# Shaping a nanobody against the Mu-like prophage protein Com

The target was Com, a small Mu-like prophage protein from Bacillales, or possibly one domain of it. The site took in its N-terminal tail and a set of strands and loops, where charged and hydrophobic side chains lay close together.

Target sequence: MIKEANITRVKCPACGYRLFDKGDQACGPVQMKCGRCKQVWEVELATDKFKQVSGKTKARRKGDSASP

Starting nanobody: EVQLVESGGGVVQPGGSLRLSCAASGFISDDDIMHWVRQAPGKGPEWVSSIQWSRDLILYADSVKGRFTISRDNSKNTLYLQMNSLRPEDTALYYCARTSASDDDYYSNRLSFDYSSQGTLVTVSS

The predicted pose of the binder on its target:
Amino acid sequence: MIKEANITRVKCPACGYRLFDKGDQACGPVQMKCGRCKQVWEVELATDKFKQVSGKTKARRKGDSASP
Amino acid sequence: EVQLVESGGGVVQPGGSLRLSCAASGFISDDDIMHWVRQAPGKGPEWVSSIQWSRDLILYADSVKGRFTISRDNSKNTLYLQMNSLRPEDTALYYCARTSASDDDYYSNRLSFDYSSQGTLVTVSS
Repeated sequence: MIKEANITRVKCPACGYRLFDKGDQACGPVQMKCGRCKQVWEVELATDKFKQVSGKTKARRKGDSASP
Repeated sequence: EVQLVESGGGVVQPGGSLRLSCAASGFISDDDIMHWVRQAPGKGPEWVSSIQWSRDLILYADSVKGRFTISRDNSKNTLYLQMNSLRPEDTALYYCARTSASDDDYYSNRLSFDYSSQGTLVTVSS
């Protein structure tokens, strides 16, 4: 049975909610919406550098909130 | 209590394809993070891929990106790994696992699995 691996838990920099778990060979940027605060982050998996892309994602998906 | 039971391993030629299945018994929530991990003979565990269904989040190791596809069928409580363009270096025991329910802190590079499968052997050999 395997009990552990080189996997790091990545948390939302704004609210601390769990974003994902990644392995040590994970690569590329990914975009991830926090399930709690709804902020959208672009994360460089190799370095864990975060870039906030706000609730408005470029062209692909618009954060359409009708709420005032 | 959860049990993870794998199937689908075997012997395949380089360039071939296999699909691994990991059936879970017991409760797996949409928020749980499921992983595929492999261990080649004489090597330590190597993370392959992860999925978190509630977030539509899928991650891959660089070595398998573009060749492997992780998926989950929530109605069957089953995790899959479709492996295409297999290479001899993909030869390993493949495990599916869930990250431990206890919160490991952000500094840990080694997360514990609270459940893992028995492993299924994939051999890529010409």

Every structure and verdict here reflects how a prediction model saw the interface, and none was measured in a lab. Numbering runs sequentially along each chain and follows no antibody scheme. Each candidate was made from, and compared with, the best design so far, called the baseline. Replacements were always in the nanobody, and target residues are marked as Com's.

## CDR3 and the surrounding face

The first candidate was D31T/L59N/L111Y. Asp31 had no consistent partner, Leu59 lay against Com's Lys22, and Leu111 covered Com's Ile7, Thr8 and Arg9. The set was predicted to be deleterious, and the nanobody could no longer be placed reliably. Changing two contacting leucines was a plausible cause, though neither was tested alone.

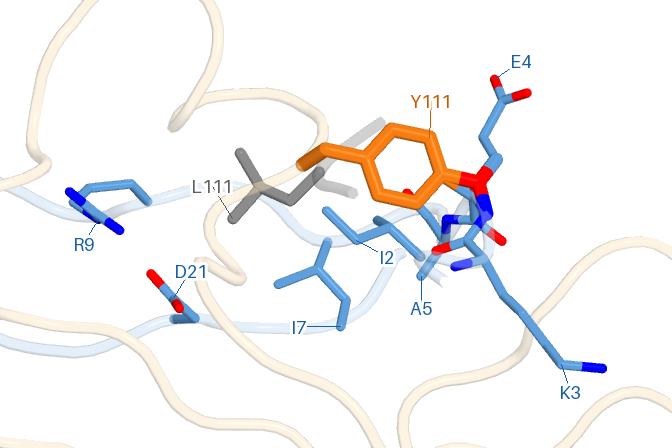
L111Y beside Com's Ile7, Arg9 and Asp21, with the old side chain gray, the new one orange and target residues blue. The close-ups each come from a single predicted structure, whose polar contacts are dashed; the description keeps to bonds found in a majority of the models.

In H35W/Y106W/N109S, His35 had touched Com's Ile7, Tyr106 had grazed Com's Lys11, and Asn109 had lacked a regular contact. The prediction was neutral. Trp35 reached further, to Com's Asp21 and Lys22, but Trp47 lost Com's Ile7 and Leu111 lost Com's Arg9, so gains and losses may have cancelled.

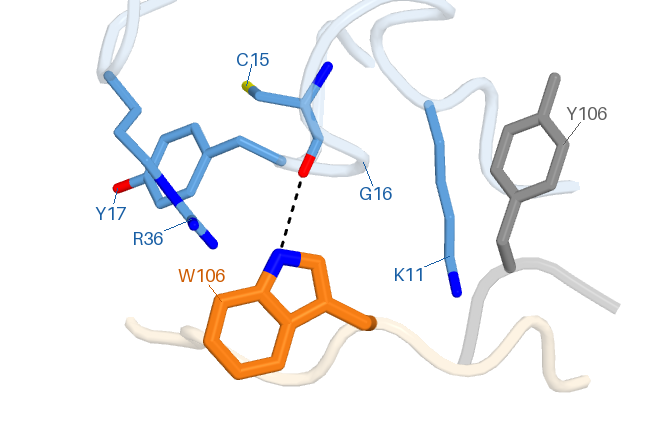
Y106W near Com's Lys11 and Tyr17, with the old binder overlaid on the new pose.

N109Y changed the unengaged Asn109 alone and was also predicted to be neutral. Tyr109 formed a backbone hydrogen bond with Com's Ile7, a kind of link that does not need an aromatic ring.

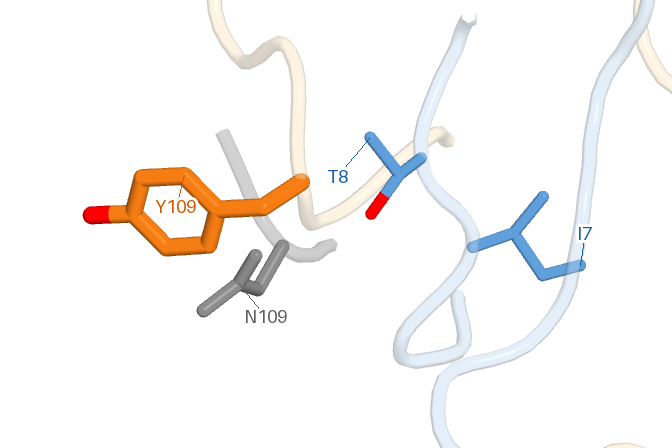
N109Y next to Com's Ile7 and Thr8.

Y106Q/N109L/R110Q altered CDR3 residues whose only contact had been Tyr106 brushing Com's Lys11. The predicted effect was negligible. Gln110 hydrogen-bonded to Com's Ala5 and Asn6, and the Leu109 backbone to Com's Thr8. Such bonds may do little more than replace bonds to water.

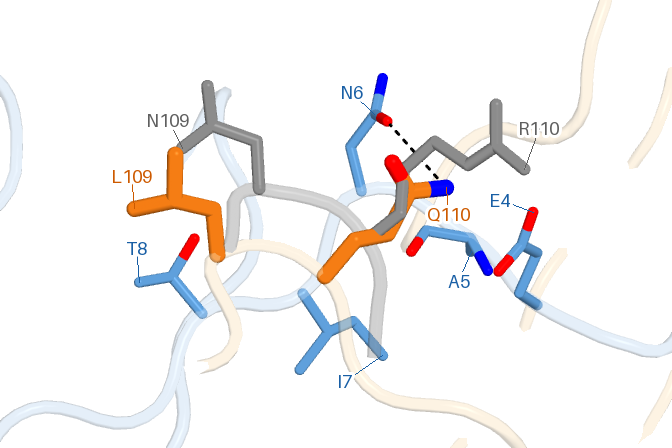
R110Q and N109L along Com's Glu4 to Thr8.

## The hydrophobic patch opposite CDR2

L57V shortened a side chain resting on Com's Phe20 and Met32. It was predicted to be beneficial and became the baseline. Val57 kept both partners, Ser50 and Gln52 now reached Com's Phe20, and the Asp31 backbone bonded to Com's Arg18, although Arg55 left Com's Met32. The smaller residue may have let these particular neighbors settle closer.

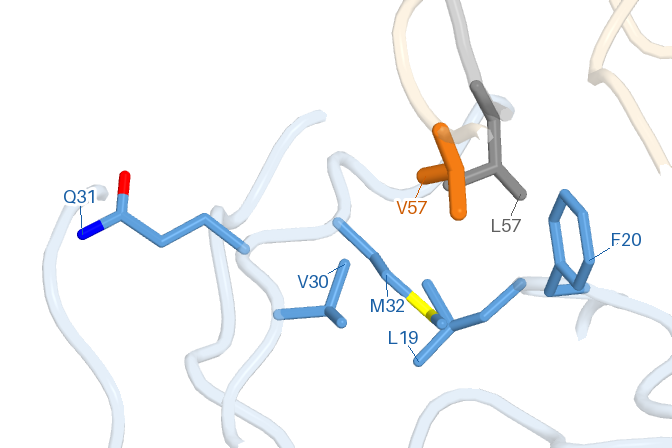
L57V facing Com's Phe20, Val30 and Met32.

Next came S50K/L59F/F113I. Ser50 had touched Com's Phe20, Leu59 had met Com's Phe20, Lys22, Val30 and Leu45, and Phe113 had lain along Com's tail, bonding to its backbone at Lys3. This was predicted to be strongly deleterious, with no dependable binding arrangement. Crowding the patch, burying a charge or removing the ring from the tail could each have contributed.

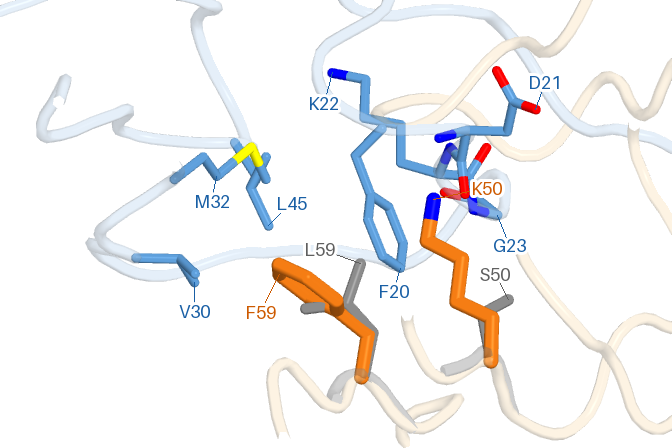
L59F and S50K near Com's Phe20, Lys22 and Val30, with the variant overlaid on the earlier pose.

V57M lengthened the valine sitting on Com's Phe20 and Met32, and the prediction was deleterious. Met57 held both contacts and Arg55 gained hydrogen bonds to Com's backbone, but Ser50 and Gln52 lost Com's Phe20. The long, flexible chain perhaps undid the close fit around valine.

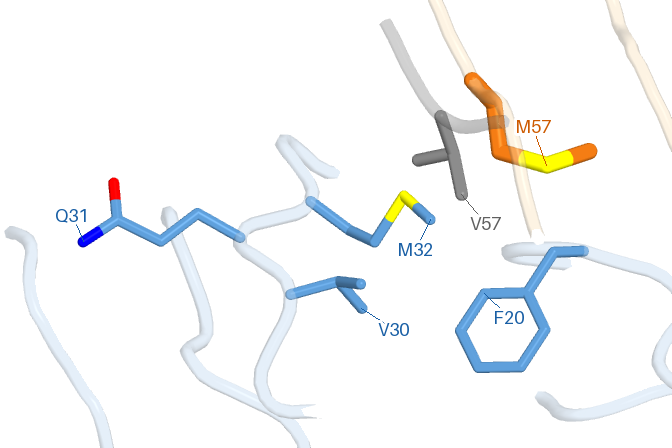
V57M beside Com's Phe20 and Met32.

## Polar contacts along Com's tail and strands

I33R/N109T/R110Y involved two well-connected residues. Ile33 had contacted Com's Arg18, Phe20 and Asp21, while Arg110 by now had a salt bridge to Com's Glu4 and a hydrogen bond to its Asn6. Asn109 only skimmed the target. The model predicted a severely deleterious effect and found no convincing placement. Losing the salt bridge and putting a positive charge near Com's Arg18 were both plausible causes.

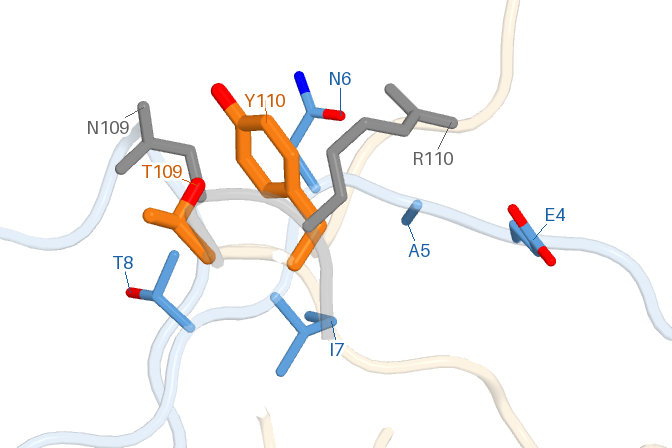
R110Y and N109T near Com's Glu4, Asn6 and Thr8.

D103S removed a charge that lightly touched Com's Arg9 and Lys11. It came out neutral in the prediction. The Ser103 backbone bonded to Com's Arg9 as Ser102 lost the equivalent bond, apparently an even trade.

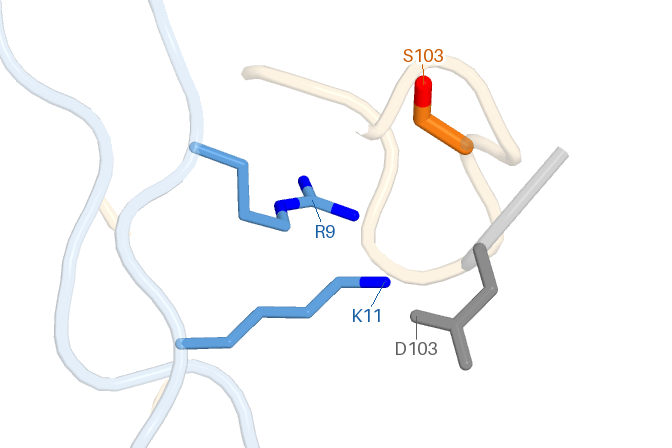
D103S beside Com's Arg9 and Lys11.

With N109G, the side chain skimming Com's Ala5 to Thr8 disappeared, and the predicted result was again unchanged. Leu111 lost a backbone bond to Com's Ala5 while Pro45 gained contact there. The asparagine seemed dispensable.

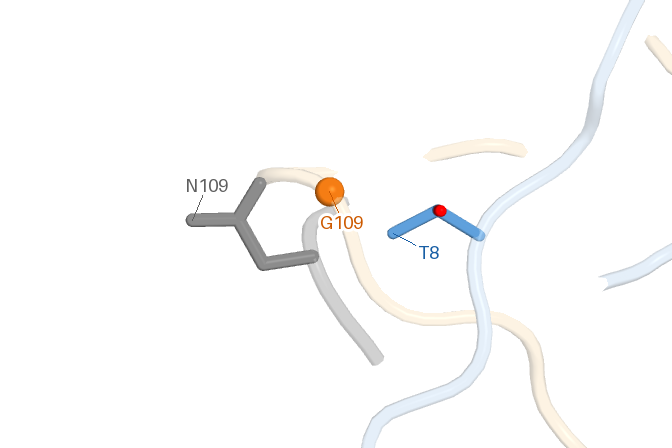
N109G next to Com's Thr8.

## Around Com's Phe20, Asp21 and Arg9

I33Q/Q52M/V57L replaced three residues touching Com's Phe20; Ile33 also met Com's Arg18 and Asp21, and Val57 its Met32. Predicted to be beneficial, the trio became the baseline. Gln33 hydrogen-bonded to the backbone of Com's Asp21, Met52 covered Com's Phe20 and Met32, and Leu57 reached Com's Phe20 and Val30. No single replacement could take the credit, but leucine's return suggested that the preferred size at 57 might depend on its neighbors.

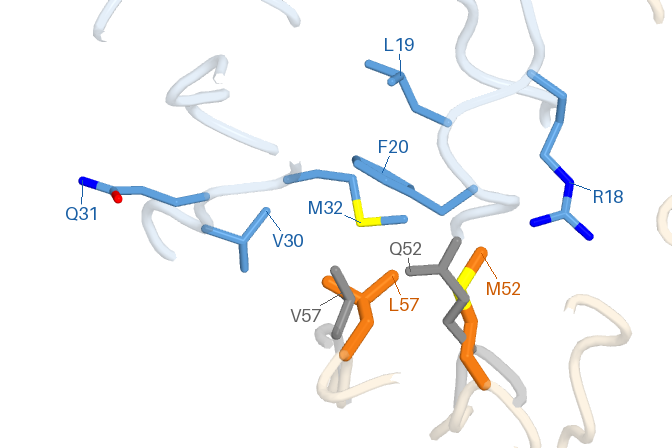
V57L and Q52M against Com's Phe20, Val30 and Met32.

A101G/Y107G/N109Y changed residues with only glancing contacts: Ala101 with Com's Arg9 and Arg18, Tyr107 with its Lys11, and Asn109 with its Ala5 to Thr8. The combination was predicted to be neutral. All three positions stayed peripheral, while Arg110 settled against Com's Asn6.

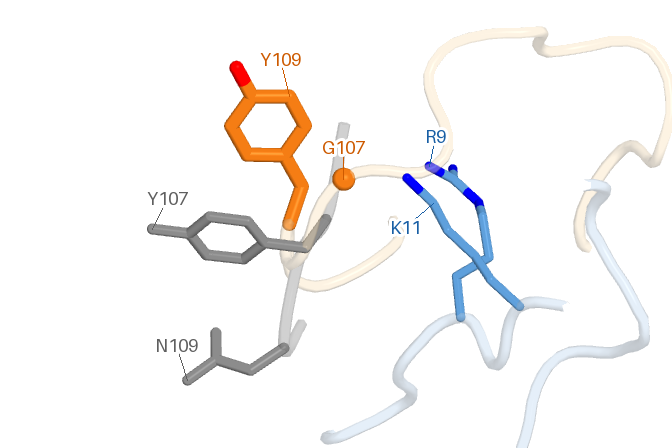
N109Y and Y107G with Com's Arg9 and Lys11, the old binder overlaid on the new pose.

Each residue replaced in D31Q/Q33R/T99Y had made a hydrogen bond, Asp31 through its backbone to Com's Arg18, and Gln33 and Thr99 to Com's Asp21. A strongly deleterious prediction followed. Arg33 gained a salt bridge to Com's Asp21 but sat near its positive Arg18. Meanwhile Ser100 and Leu111 lost contacts with Com's Arg9, and Met52 with its Met32. Repulsion and the bulk of Tyr99 may have outweighed the new bridge.

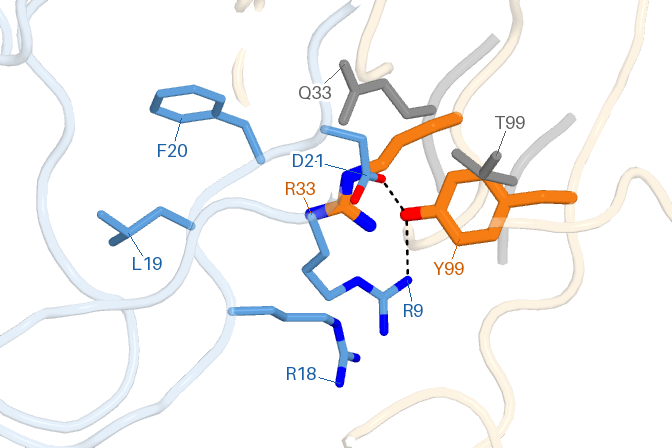
Q33R and T99Y among Com's Arg9, Arg18 and Asp21.

## The rim of the interface

In S54G/A101G/N109Y, Ser54 had no lasting contact, Ala101 grazed Com's Arg9 and Arg18, and Asn109 brushed its Ala5 to Thr8. This candidate was predicted to be beneficial and was carried forward. The new residues made little contact themselves. Pro45 gained Com's Ala5 and Arg110 its Asn6, while Arg55 let go of Com's Met32 and Lys33. These shifts did not clearly explain the gain. The earlier neutral set shared two of the replacements, so adding Gly54 or keeping Tyr107 may have mattered.

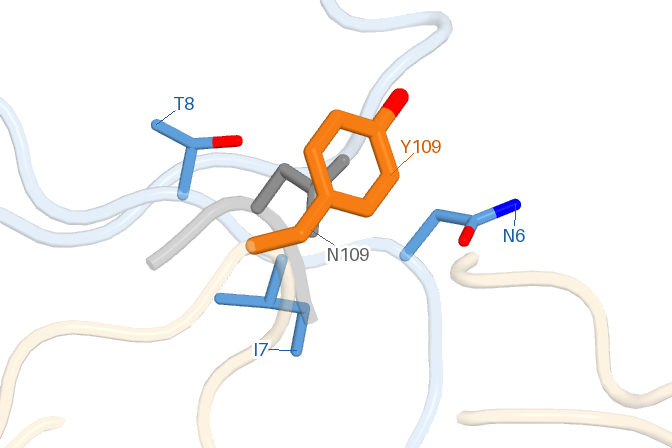
N109Y beside Com's Asn6, Ile7 and Thr8.

S112R replaced a serine at the fringe of Com's Lys3 and Glu4. The prediction was beneficial, and Arg112 joined the baseline. Its contacts remained just as faint, so attraction to Com's Glu4 at a distance was only a possible explanation.

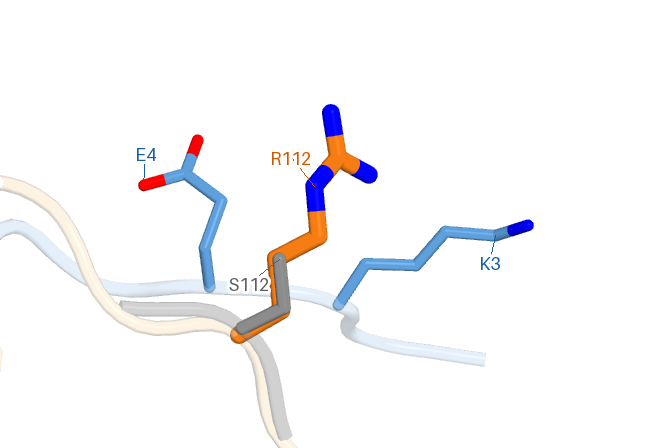
S112R near Com's Lys3 and Glu4.

## The surface around Com's Arg18

Before Q33M/L57A/R112S, Gln33 had hydrogen-bonded to Com's Arg18 and Asp21, Leu57 had covered its Phe20, Val30 and Met32, and Arg112 had grazed its tail. The replacements were predicted to be highly deleterious. Met33 touched Com's Phe20 and Asp21 without those bonds, and Ala57 kept only Com's Met32. Both losses probably added to the cost of reversing S112R.

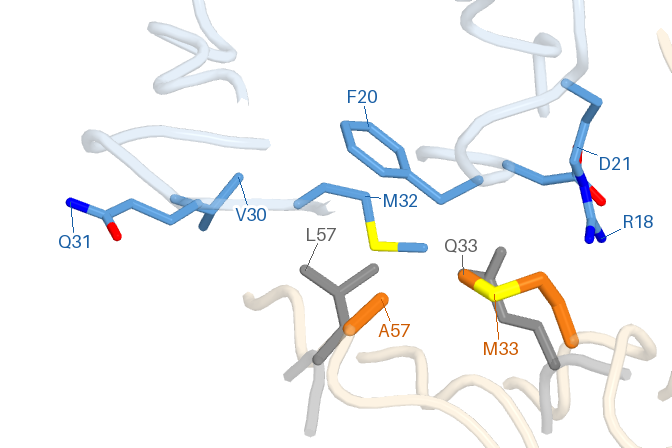
Q33M and L57A with Com's Arg18, Phe20, Asp21 and Met32.

Q33E/D103Y/L111V changed the same hydrogen-bonding glutamine, along with Asp103, loosely near Com's Arg9, and Leu111, which lay on Com's Ile7, Arg9 and Asp21. The predicted effect was deleterious. Glu33 formed a salt bridge with Com's Arg18 but approached its negative Asp21, mirroring arginine's difficulty. Val111 kept the backbone bond to Com's Ile7 yet packed only against its Arg9. Either change could have been costly.

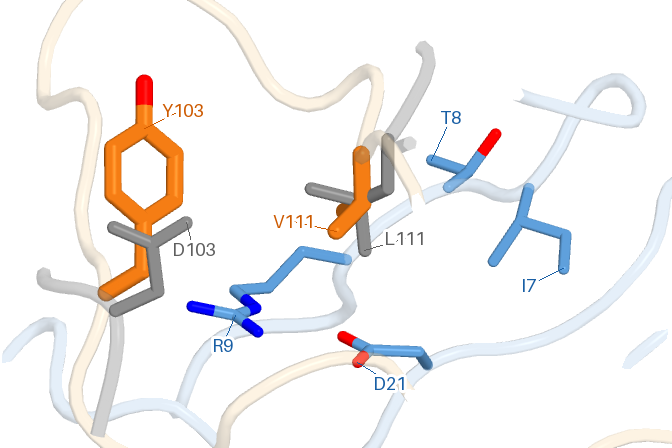
L111V and D103Y near Com's Ile7, Arg9 and Asp21.

G101R put a long, charged side chain where glycine had scarcely met Com's Arg9 and Arg18. It was predicted to be deleterious. Arg101 bonded to Com's Tyr17 and leaned on its Arg18, but came close to its Arg36. Gln33 lost its bond to Com's Arg18, and Val37 lost Com's Ala5. This already positive surface probably disfavored another arginine.

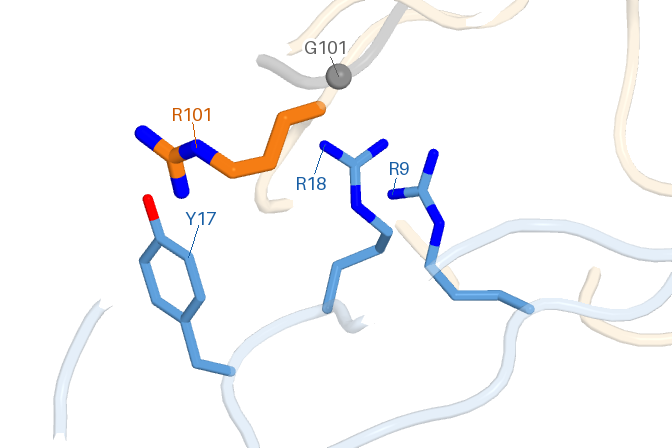
G101R beside Com's Arg9, Tyr17 and Arg18.

## What Com wants from a binder

The best design was the baseline established by S112R, and it was predicted to be far better than the start, with a confidently modelled interface. It carried I33Q/Q52M/S54G/A101G/N109Y/S112R, with position 57 back at leucine.

Final nanobody: EVQLVESGGGVVQPGGSLRLSCAASGFISDDDQMHWVRQAPGKGPEWVSSIMWGRDLILYADSVKGRFTISRDNSKNTLYLQMNSLRPEDTALYYCARTSGSDDDYYSYRLRFDYSSQGTLVTVSS

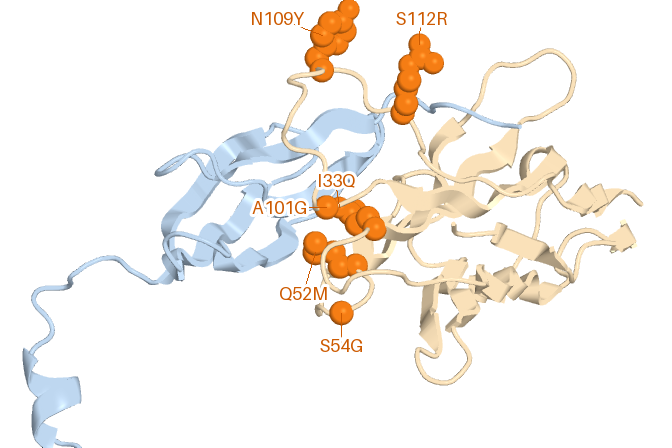
The final complex, with Com pale blue, the nanobody pale orange and side chains that differ from the start as orange spheres.

The predictions favored a broad, largely hydrophobic face. Val37, Pro45, Tyr95 and Phe113 held Com's tail around Ile2, while His35, Trp47, Leu111 and Phe113 surrounded Com's Ile7. Met52, Leu57 and Leu59 together covered Com's Phe20, Val30 and Met32, with a branched, medium-sized residue preferred at 57. Backbone pairing tied Leu111 and Phe113 to Com's Ile7 and Lys3, and Tyr60 and Asp62 to Com's Cys27 and Gln25.

Among polar residues, the favored design had an uncharged glutamine at 33 bridging Com's Arg18 and Asp21, a small threonine at 99, and arginines at 110 and 112 near Com's Glu4. Position 109 tolerated many side chains.

The predictions argued against arginine at 101 and methionine at 57. Less directly, since these came in combinations, they disfavored either charge at 33, extra bulk at 50, 59 or 99, alanine at 57, and smaller side chains at 111 or 113. On this surface, a new salt bridge or hydrogen bond was not enough when it also brought like charges together.